The target is a YCII-related domain-containing protein.

Target sequence: MKNIFIAVLTYKKSLEEVSKFRPEHLDFLETYYKSGKFIVSGRQTPPEGGIIIANNVTREELESILKEDPFYKNELADFKILEFTPAKYAEEFEKFVK

Starting antibody Fv: VH: EVQLVQSGAEVKKPGESLKISCKGSGYDFEDFLIAWVRQMPGKGLEWMGMIDPAFPYARYSPSFQGQVTISADKSITTAYLQWSSLKASDTAMYYCARDSEQMRGGYDYWGQGTLVTVSS VL: DIVMTQTPLSSPVTLGQPASISCRSSQSLLNKYGLTYLSWLQQRPGQPPRLLIYKVSNRFSGVPDRFSGSGAGTDFTLKISRVEAEDVGVYYCMQAKQYPNTFGGGTKVEIK

The predicted pose of the binder on its target:
Amino acid sequence: MKNIFIAVLTYKKSLEEVSKFRPEHLDFLETYYKSGKFIVSGRQTPPEGGIIIANNVTREELESILKEDPFYKNELADFKILEFTPAKYAEEFEKFVK
Amino acid sequence: EVQLVQSGAEVKKPGESLKISCKGSGYDFEDFLIAWVRQMPGKGLEWMGMIDPAFPYARYSPSFQGQVTISADKSITTAYLQWSSLKASDTAMYYCARDSEQMRGGYDYWGQGTLVTVSS
Amino acid sequence: DIVMTQTPLSSPVTLGQPASISCRSSQSLLNKYGLTYLSWLQQRPGQPPRLLIYKVSNRFSGVPDRFSGSGAGTDFTLKISRVEAEDVGVYYCMQAKQYPNTFGGGTKVEIK
């Protein structure tokens, strides 16, 4: 059973400033989708920040990975990591928890 | 079922204003960028700019900065391209195209085009 | 701006024979994350463009497997293994490494 991590990003600069770095942010995400460490990500609704869901990492490893994010490097967002052990999940989600 | 439907052909005189539209359907409009592309008669494709309708936020090619306004109204899933004062050199076909930031440059669906003719 | 140069300008081909279209960029399209955003579009006569290939070599849904893309850095190729009558049109490459996105000048494919 794999732990699931949720990184909650909260913007601390204007949407205009954040948008300048979105292309690099999306490229950063792609690297970790390819390595199998990021499951899904998206904008919050309303767009006050973003969410990244990850597995196949330790907490320390994820903390190091998130420091590579252009949003972290340019002080555009605060990052908060939540971690949980999946107890119940939809059948199709099994590949991310076992 | 993804569709981009553009407003109809326009015949205008120099100096007139114009706003053409691109209505998206069959997808979540806020999840995709809309780009505007110009094709002058007998010529290739020129990227004019794009809008992220979720913010919204528009970017322009330097060649079109200050020449047009790109906007969106997400409540009716529509993007717009607008001139305050048309020139004869604006005579062209104008396309809208959808892009996802994930594919970046994948422009997977295109509108049918809006022919704009500007002549005295 | 990244300049995209296509060759040839016109490619008359015999039906059933291969066609090859070259696209060269004024700078490398490989970004610092190891990603390359190079697309190929087809514009049939009287129609809007349509996507064929994205990210260098990925065929878009519904595009026949006779279309293939390859390349790296500054040098990219679209191949049509056996040209059919429906393949007549103008083909464009496009880079999305940076804004503004830019297109090649186009290559007209015709049946001779």
């Amino acid at each position: 059973m794999k732990n699931i991590f949720i990184a909650v990003l909260t913007y601390k600069k204007s949407l205009e400033e954040v948008s300048k770095f979105r292309p690099e942010h999306l490229d950063f995400l792609e690297t970790y989708y390819k390595s199998g460490k990021f499951i899904v990500s998206g904008r919050q609704t309303p767009p006050e920040g973003g969410i990244i869901i990850a597995n196949n990492v330790t907490r320390e490893e994820l903390e190091s990975i998130l420091k590579e994010d252009p949003f972290y490097k340019n002080e555009l967002a605060d990052f908060k990591i939540l971690e949980f052990t999946p107890a119940k999940y939809a059948e199709e989600f099994e590949k991310f928890v076992k | 079922e993804v569709q981009l439907v553009q407003s109809g052909a326009e015949v205008k005189k120099p100096g007139e204003s114009l706003k053409i539209s691109c209505k998206g359907s069959g997808y979540d409009f806020e999840d995709f960028l809309i780009a505007w592309v110009r094709q002058m008669p007998g010529k290739g494709l020129e990227w004019m700019g794009m809008i992220d309708p979720a913010f919204p936020y528009a970017r322009y090619s330097p060649s079109f900065q200050g020449q047009v306004t790109i906007s969106a109204d997400k409540s009716i899933t529509t993007a717009y391209l607008q001139w305050s004062s048309l020139k004869a050199s604006d005579t062209a076909m104008y396309y809208c195209a959808r892009d996802s930031e994930q594919m970046r440059g994948g422009y997977d669906y295109w509108g049918q085009g809006t022919l704009v003719t500007v002549s005295s | 701006d990244i300049v995209m140069t296509q060759t040839p300008l016109s490619s008359p081909v015999t039906l059933g024979q291969p066609a090859s279209i070259s696209c060269r960029s004024s700078q490398s399209l490989l970004n610092k994350y190891g990603l390359t955003y190079l697309s190929w579009l087809q514009q049939r006569p009287g129609q809007p463009p349509r996507l064929l290939i994205y990210k260098v070599s990925n065929r878009f849904s519904g595009v026949p497997d006779r279309f293939s893309g390859s390349g790296a850095g500054t040098d990219f190729t679209l191949k049509i293994s056996r040209v059919e009558a429906e393949d007549v049109g103008v083909y464009y490459c496009m880079q999305a490494k940076q804004y503004p996105n830019t297109f090649g000048g186009g290559t007209k494919v015709e049946i001779k």

All structures and outcomes described here are computed predictions, not measurements.

## Round 1: L:L35N

Antibody residues carry H: (heavy) or L: (light) and are numbered sequentially along each chain; target residues have no prefix. L:Leu35, in CDR-L1, rests against target Asp27 and Glu30. The L:L35N substitution is predicted to reduce affinity, so the starting design remains the current lead. The asparagine cannot be placed reliably, but a polar amide may be a poor substitute for leucine's hydrocarbon surface.

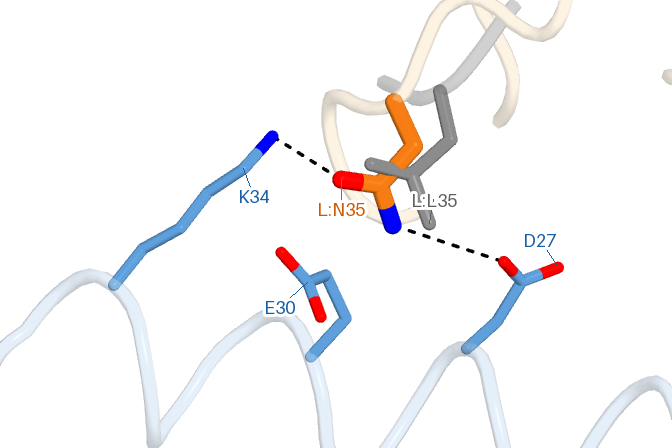
L:L35N beside Asp27, Glu30 and Lys34, with the old side chain gray, the new one orange and target residues blue. Only one of the repeated predictions is pictured each time, with dashes for its possible hydrogen bonds; the text goes by what most predictions agree on, which may be fewer bonds.

## Round 2: H:Y57N

H:Tyr57, in CDR-H2, touches Ser19. The H:Y57N variant is expected to bind about as well as the current lead, and is not kept. Asparagine hydrogen-bonds to Ser19 and contacts Glu16, which may compensate for the missing ring.

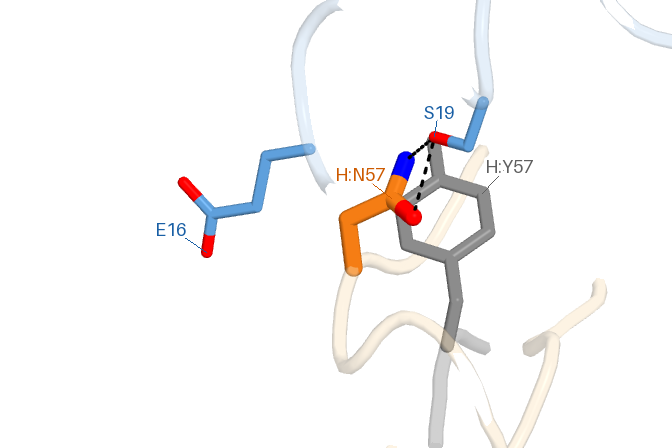
H:Y57N with target Glu16 and Ser19.

## Round 3: L:Y33V

L:Tyr33, in CDR-L1, lies against the helical residues Glu24, Asp27 and Phe28. Modelling suggests that L:Y33V greatly hinders recognition of the target, and it is dropped. Valine's position is uncertain, but it is probably too short to cover the surface that the ring spans.

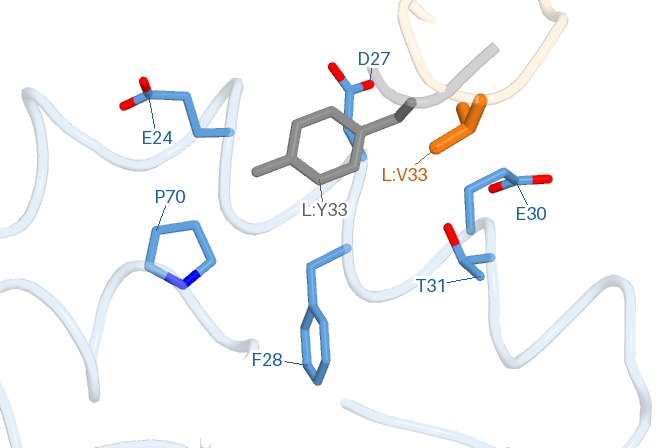
L:Y33V among target residues including Glu24, Asp27 and Phe28.

## Round 4: L:L35V

This change shortens L:Leu35, the neighbour of Asp27 and Glu30, while keeping it hydrophobic. Set against the current lead, L:L35V shows inferior predicted binding, so leucine stays. No dependable placement emerges for valine. Since asparagine also falls short, leucine's reach and shape may matter as well as its nonpolar character.

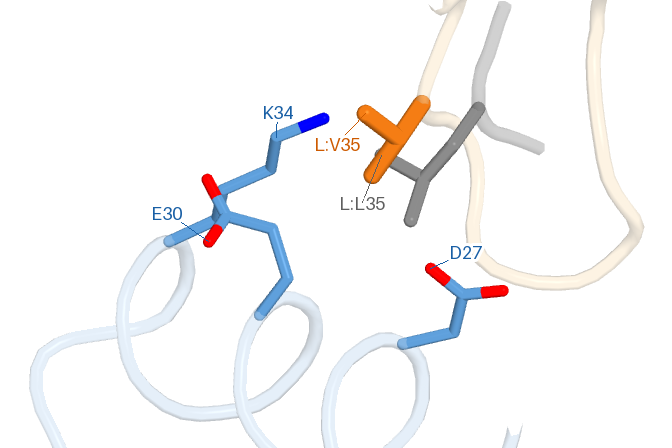
L:L35V with target Asp27, Glu30 and Lys34.

## Round 5: H:F55D

H:Phe55, in CDR-H2, contacts Leu15, Arg22 and Arg43. After H:F55D, the antibody is predicted to hold the target about as tightly as the current lead, which stays in place. Aspartate still touches Leu15, loses Arg22 and forms a salt bridge with Arg43. The charge pairing plausibly offsets the lost aromatic contact.

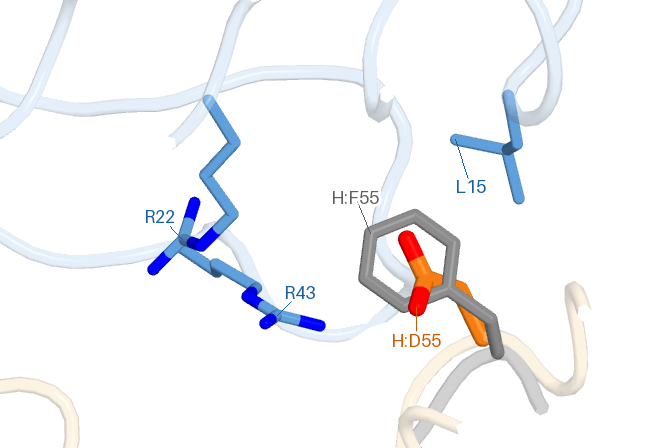
H:F55D with target Leu15, Arg22 and Arg43.

## Round 6: H:R104H

H:Arg104, in CDR-H3, leans on Pro23, hydrogen-bonds to its backbone and forms a salt bridge with Asp27. Compared with the current lead, H:R104H is judged far worse in computed binding and is discarded. Histidine's contacts are unresolved. Being shorter and mostly uncharged, it is unlikely to serve both partners.

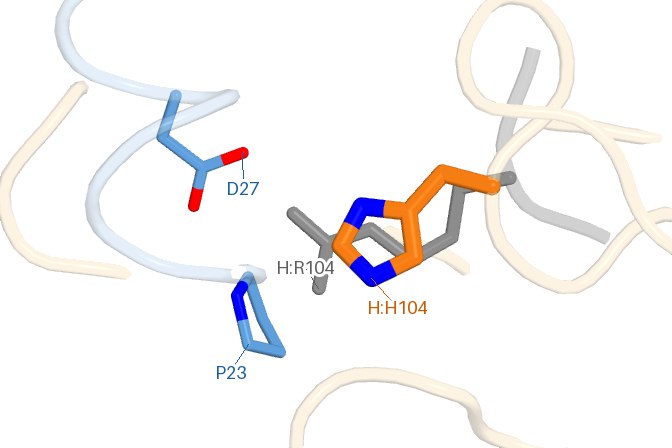
H:R104H with target Pro23 and Asp27.

## Round 7: L:Y37F

L:Tyr37, in CDR-L1, touches Asp27 and hydrogen-bonds to it. The L:Y37F substitution lowers predicted affinity and is not adopted. The new ring has no reliable position, but only the hydroxyl has been removed, which points to the hydrogen bond as the likely loss.

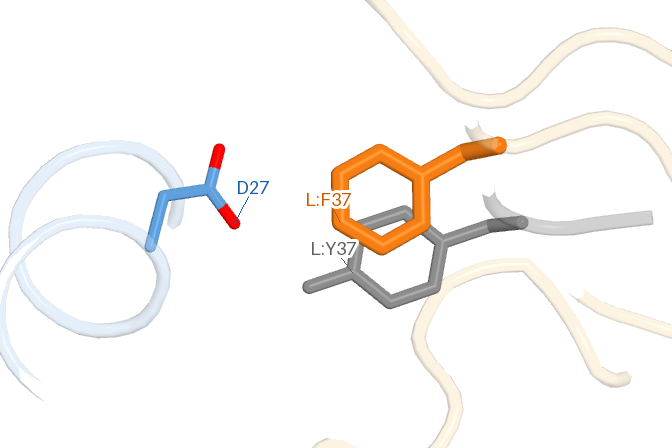
L:Y37F with target Asp27.

## Round 8: L:Y37N

Here L:Tyr37, with its bond to Asp27, gives way to a small polar residue. The L:Y37N variant is expected to bind worse, so tyrosine stays. Where asparagine settles is unclear. Together with phenylalanine, it suggests that this position needs both a hydrogen-bond donor and the length to deliver it.

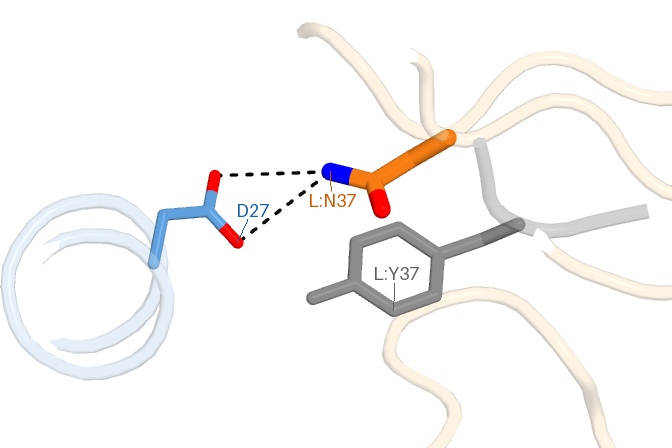
L:Y37N with target Asp27.

## Round 9: H:F55M

A flexible side chain replaces the H:Phe55 ring that meets Leu15, Arg22 and Arg43. Modelling suggests that H:F55M enhances recognition of the target, and the variant becomes the current lead. Methionine retains only the Leu15 contact. It may fit that hydrophobic residue more comfortably, though the contacts alone do not explain the gain.

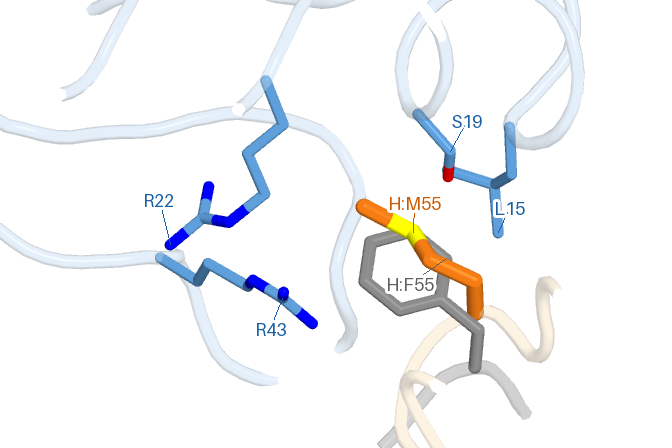
H:F55M with target Leu15, Ser19, Arg22 and Arg43.

## Round 10: H:D31N

H:Asp31, in CDR-H1, makes no lasting contact with the target. Set against the current lead, H:D31N shows superior predicted binding and is carried forward alongside H:F55M. Asparagine has no consistent partner either, so no direct contact accounts for the result. Removing a negative charge might act on the loop or on longer-range electrostatics.

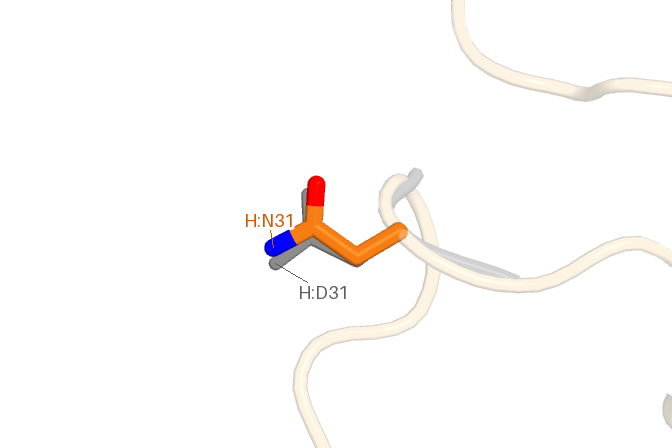
H:D31N, with no target residue near enough to be drawn.

## Round 11: H:E101D

H:Glu101, in CDR-H3, forms salt bridges with Arg22 and Arg43 and touches Leu26. After H:E101D, the antibody is predicted to hold the target more tightly, and the change joins the current lead. Aspartate keeps the Arg22 bridge and the Leu26 contact but gives up Arg43. The shorter acid may meet Arg22 with less strain or less loss of flexibility.

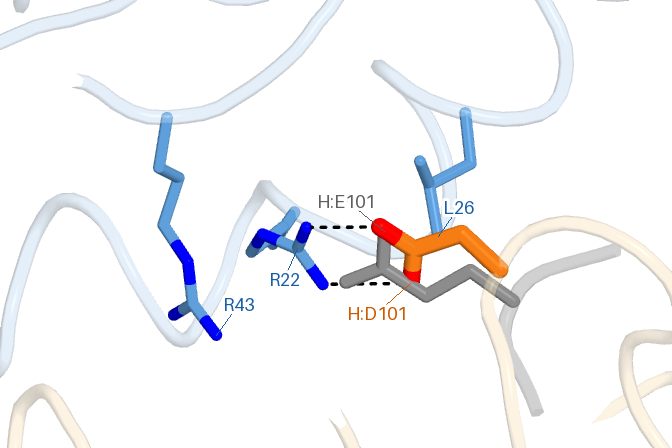
H:E101D with target Arg22, Leu26 and Arg43.

## Round 12: H:M55Y

H:Met55, which touches Leu15, is exchanged for an aromatic residue. Compared with the current lead, H:M55Y is judged worse in computed binding, so methionine stays. Tyrosine reaches Leu15, Ser19 and Arg43, and L:Lys32 gains close contact with Glu24. Both rings tried here touch more of the target than methionine yet rank below it, suggesting that fit matters more than coverage.

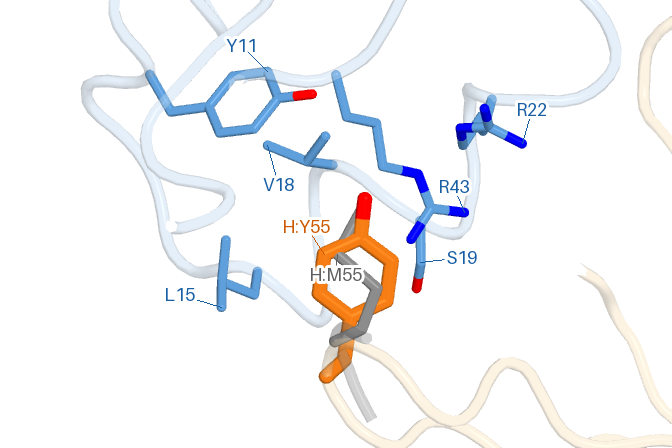
H:M55Y among target residues including Leu15, Ser19 and Arg43.

## Round 13: H:D101F

H:Asp101 pairs with Arg22 and sits against Leu26. The H:D101F substitution sharply reduces predicted affinity and is rejected. Phenylalanine touches both residues but cannot form the salt bridge. H:Asp52 picks up a bridge to Arg22, while H:Arg59 loses its hydrogen bond to the Ser19 backbone. Replacing a compact charge with a bulky ring probably unsettles this polar network.

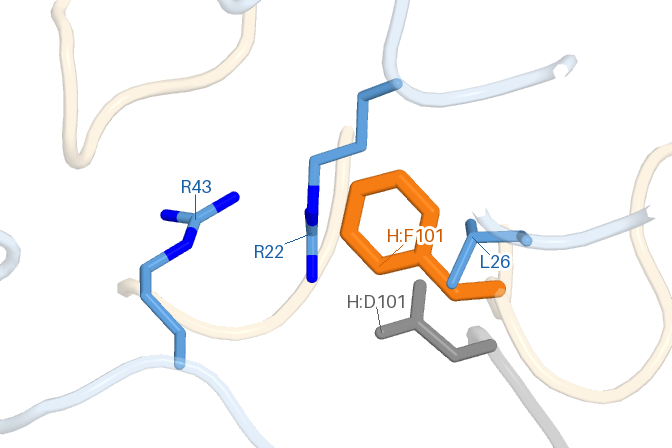
H:D101F with target Arg22, Leu26 and Arg43.

## Round 14: L:N31F

L:Asn31, in CDR-L1, hydrogen-bonds to Asp27. The L:N31F variant is expected to bind far worse, leaving the current lead unchanged. The ring cannot be located with confidence. It has no donor for Asp27 and may also crowd the other antibody residues gathered around that acid.

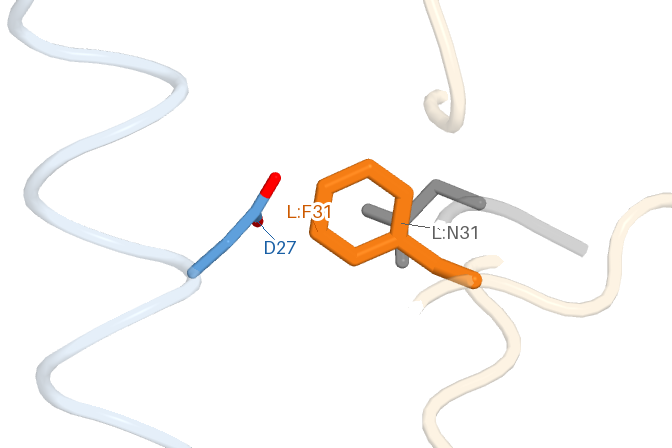
L:N31F with target Asp27.

## Round 15: L:Y33L

In the current lead, L:Tyr33 lies against Asp27 and Phe28. Modelling suggests that L:Y33L severely hinders recognition, and it is set aside. Leucine keeps Asp27 but loses Phe28. Elsewhere, the salt bridge from L:Lys32 to Glu24 disappears and L:Tyr99 comes to touch Pro23. As with valine, an aliphatic side chain seems unable to match tyrosine's reach and flat face.

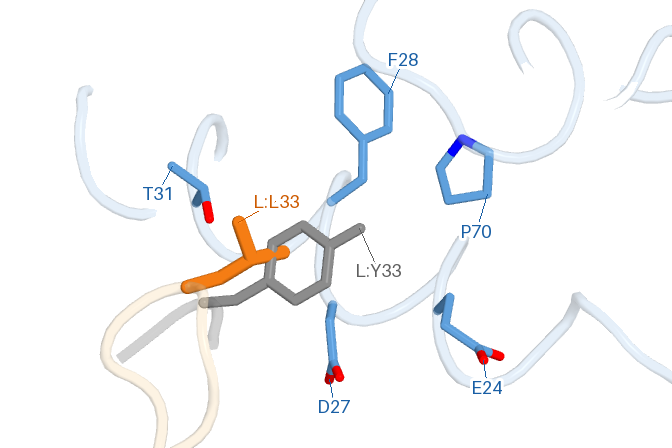
L:Y33L among target residues including Glu24, Asp27 and Phe28.

## Round 16: H:D52Y

H:Asp52, in CDR-H2, forms a salt bridge with Arg43. Set against the current lead, H:D52Y shows far inferior predicted binding and is not kept. Tyrosine instead rests on Arg22 and hydrogen-bonds to it, while Arg43 engages H:Glu30, H:Asn31 and H:Ala54. H:Tyr57 loses Glu16, and H:Arg59 loses its bond to the Ser19 backbone. The new contacts apparently cannot repay the loss of the original charge pair and the disturbance along CDR-H2.

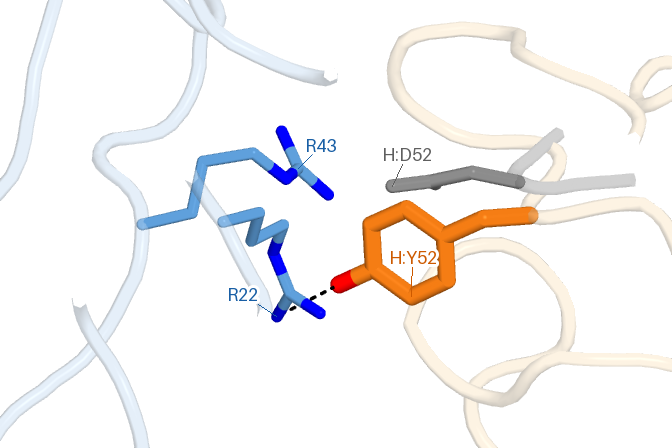
H:D52Y with target Arg22 and Arg43.

## The resulting design

The best design combines H:D31N/H:F55M/H:E101D. Its predicted binding is far better than that of the starting antibody, and its interface is modelled with confidence.

Final sequence: VH: EVQLVQSGAEVKKPGESLKISCKGSGYDFENFLIAWVRQMPGKGLEWMGMIDPAMPYARYSPSFQGQVTISADKSITTAYLQWSSLKASDTAMYYCARDSDQMRGGYDYWGQGTLVTVSS VL: DIVMTQTPLSSPVTLGQPASISCRSSQSLLNKYGLTYLSWLQQRPGQPPRLLIYKVSNRFSGVPDRFSGSGAGTDFTLKISRVEAEDVGVYYCMQAKQYPNTFGGGTKVEIK

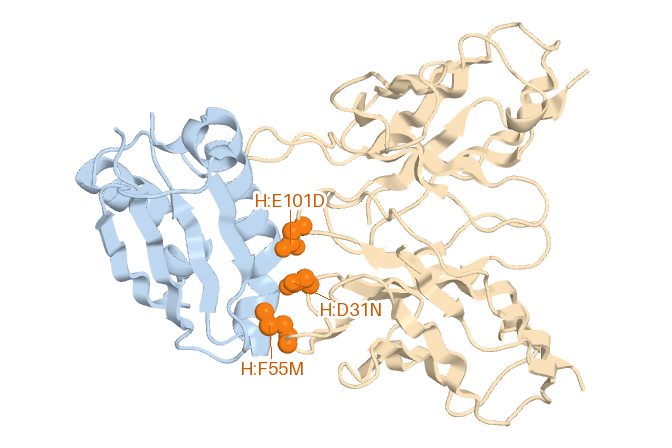
The whole final complex, with the target pale blue, the antibody pale orange and the changed side chains as orange spheres.

## What the target wants from a binder

The predictions favor surrounding target Asp27 with hydrogen-bond donors and positive charge: the amide of L:Asn31, the hydroxyl of L:Tyr37 and the long side chain of H:Arg104, which also reaches the Pro23 backbone. Beside these, they prefer tyrosine at L:33, against Phe28, and leucine at L:35, against Glu30.

Target Arg22 and Arg43 are best met by short acids at H:101 and H:52, respectively. Methionine is the preferred partner for Leu15 at H:55, and asparagine outranks aspartate at H:31 despite having no steady contact. H:57 accepts either tyrosine or asparagine. The final model also pairs L:Lys32 with Glu24 and L:Lys55 with Glu30, and bonds H:Arg59 to the backbone of Ser19 and Lys20, though no round tests these positions.

The predictions argue against shortening side chains or removing donors around Asp27, and against putting aromatic rings in place of L:Asn31, H:Asp52 or H:Asp101. They favor side chains of suitable length and chemistry over those that simply touch more of the target.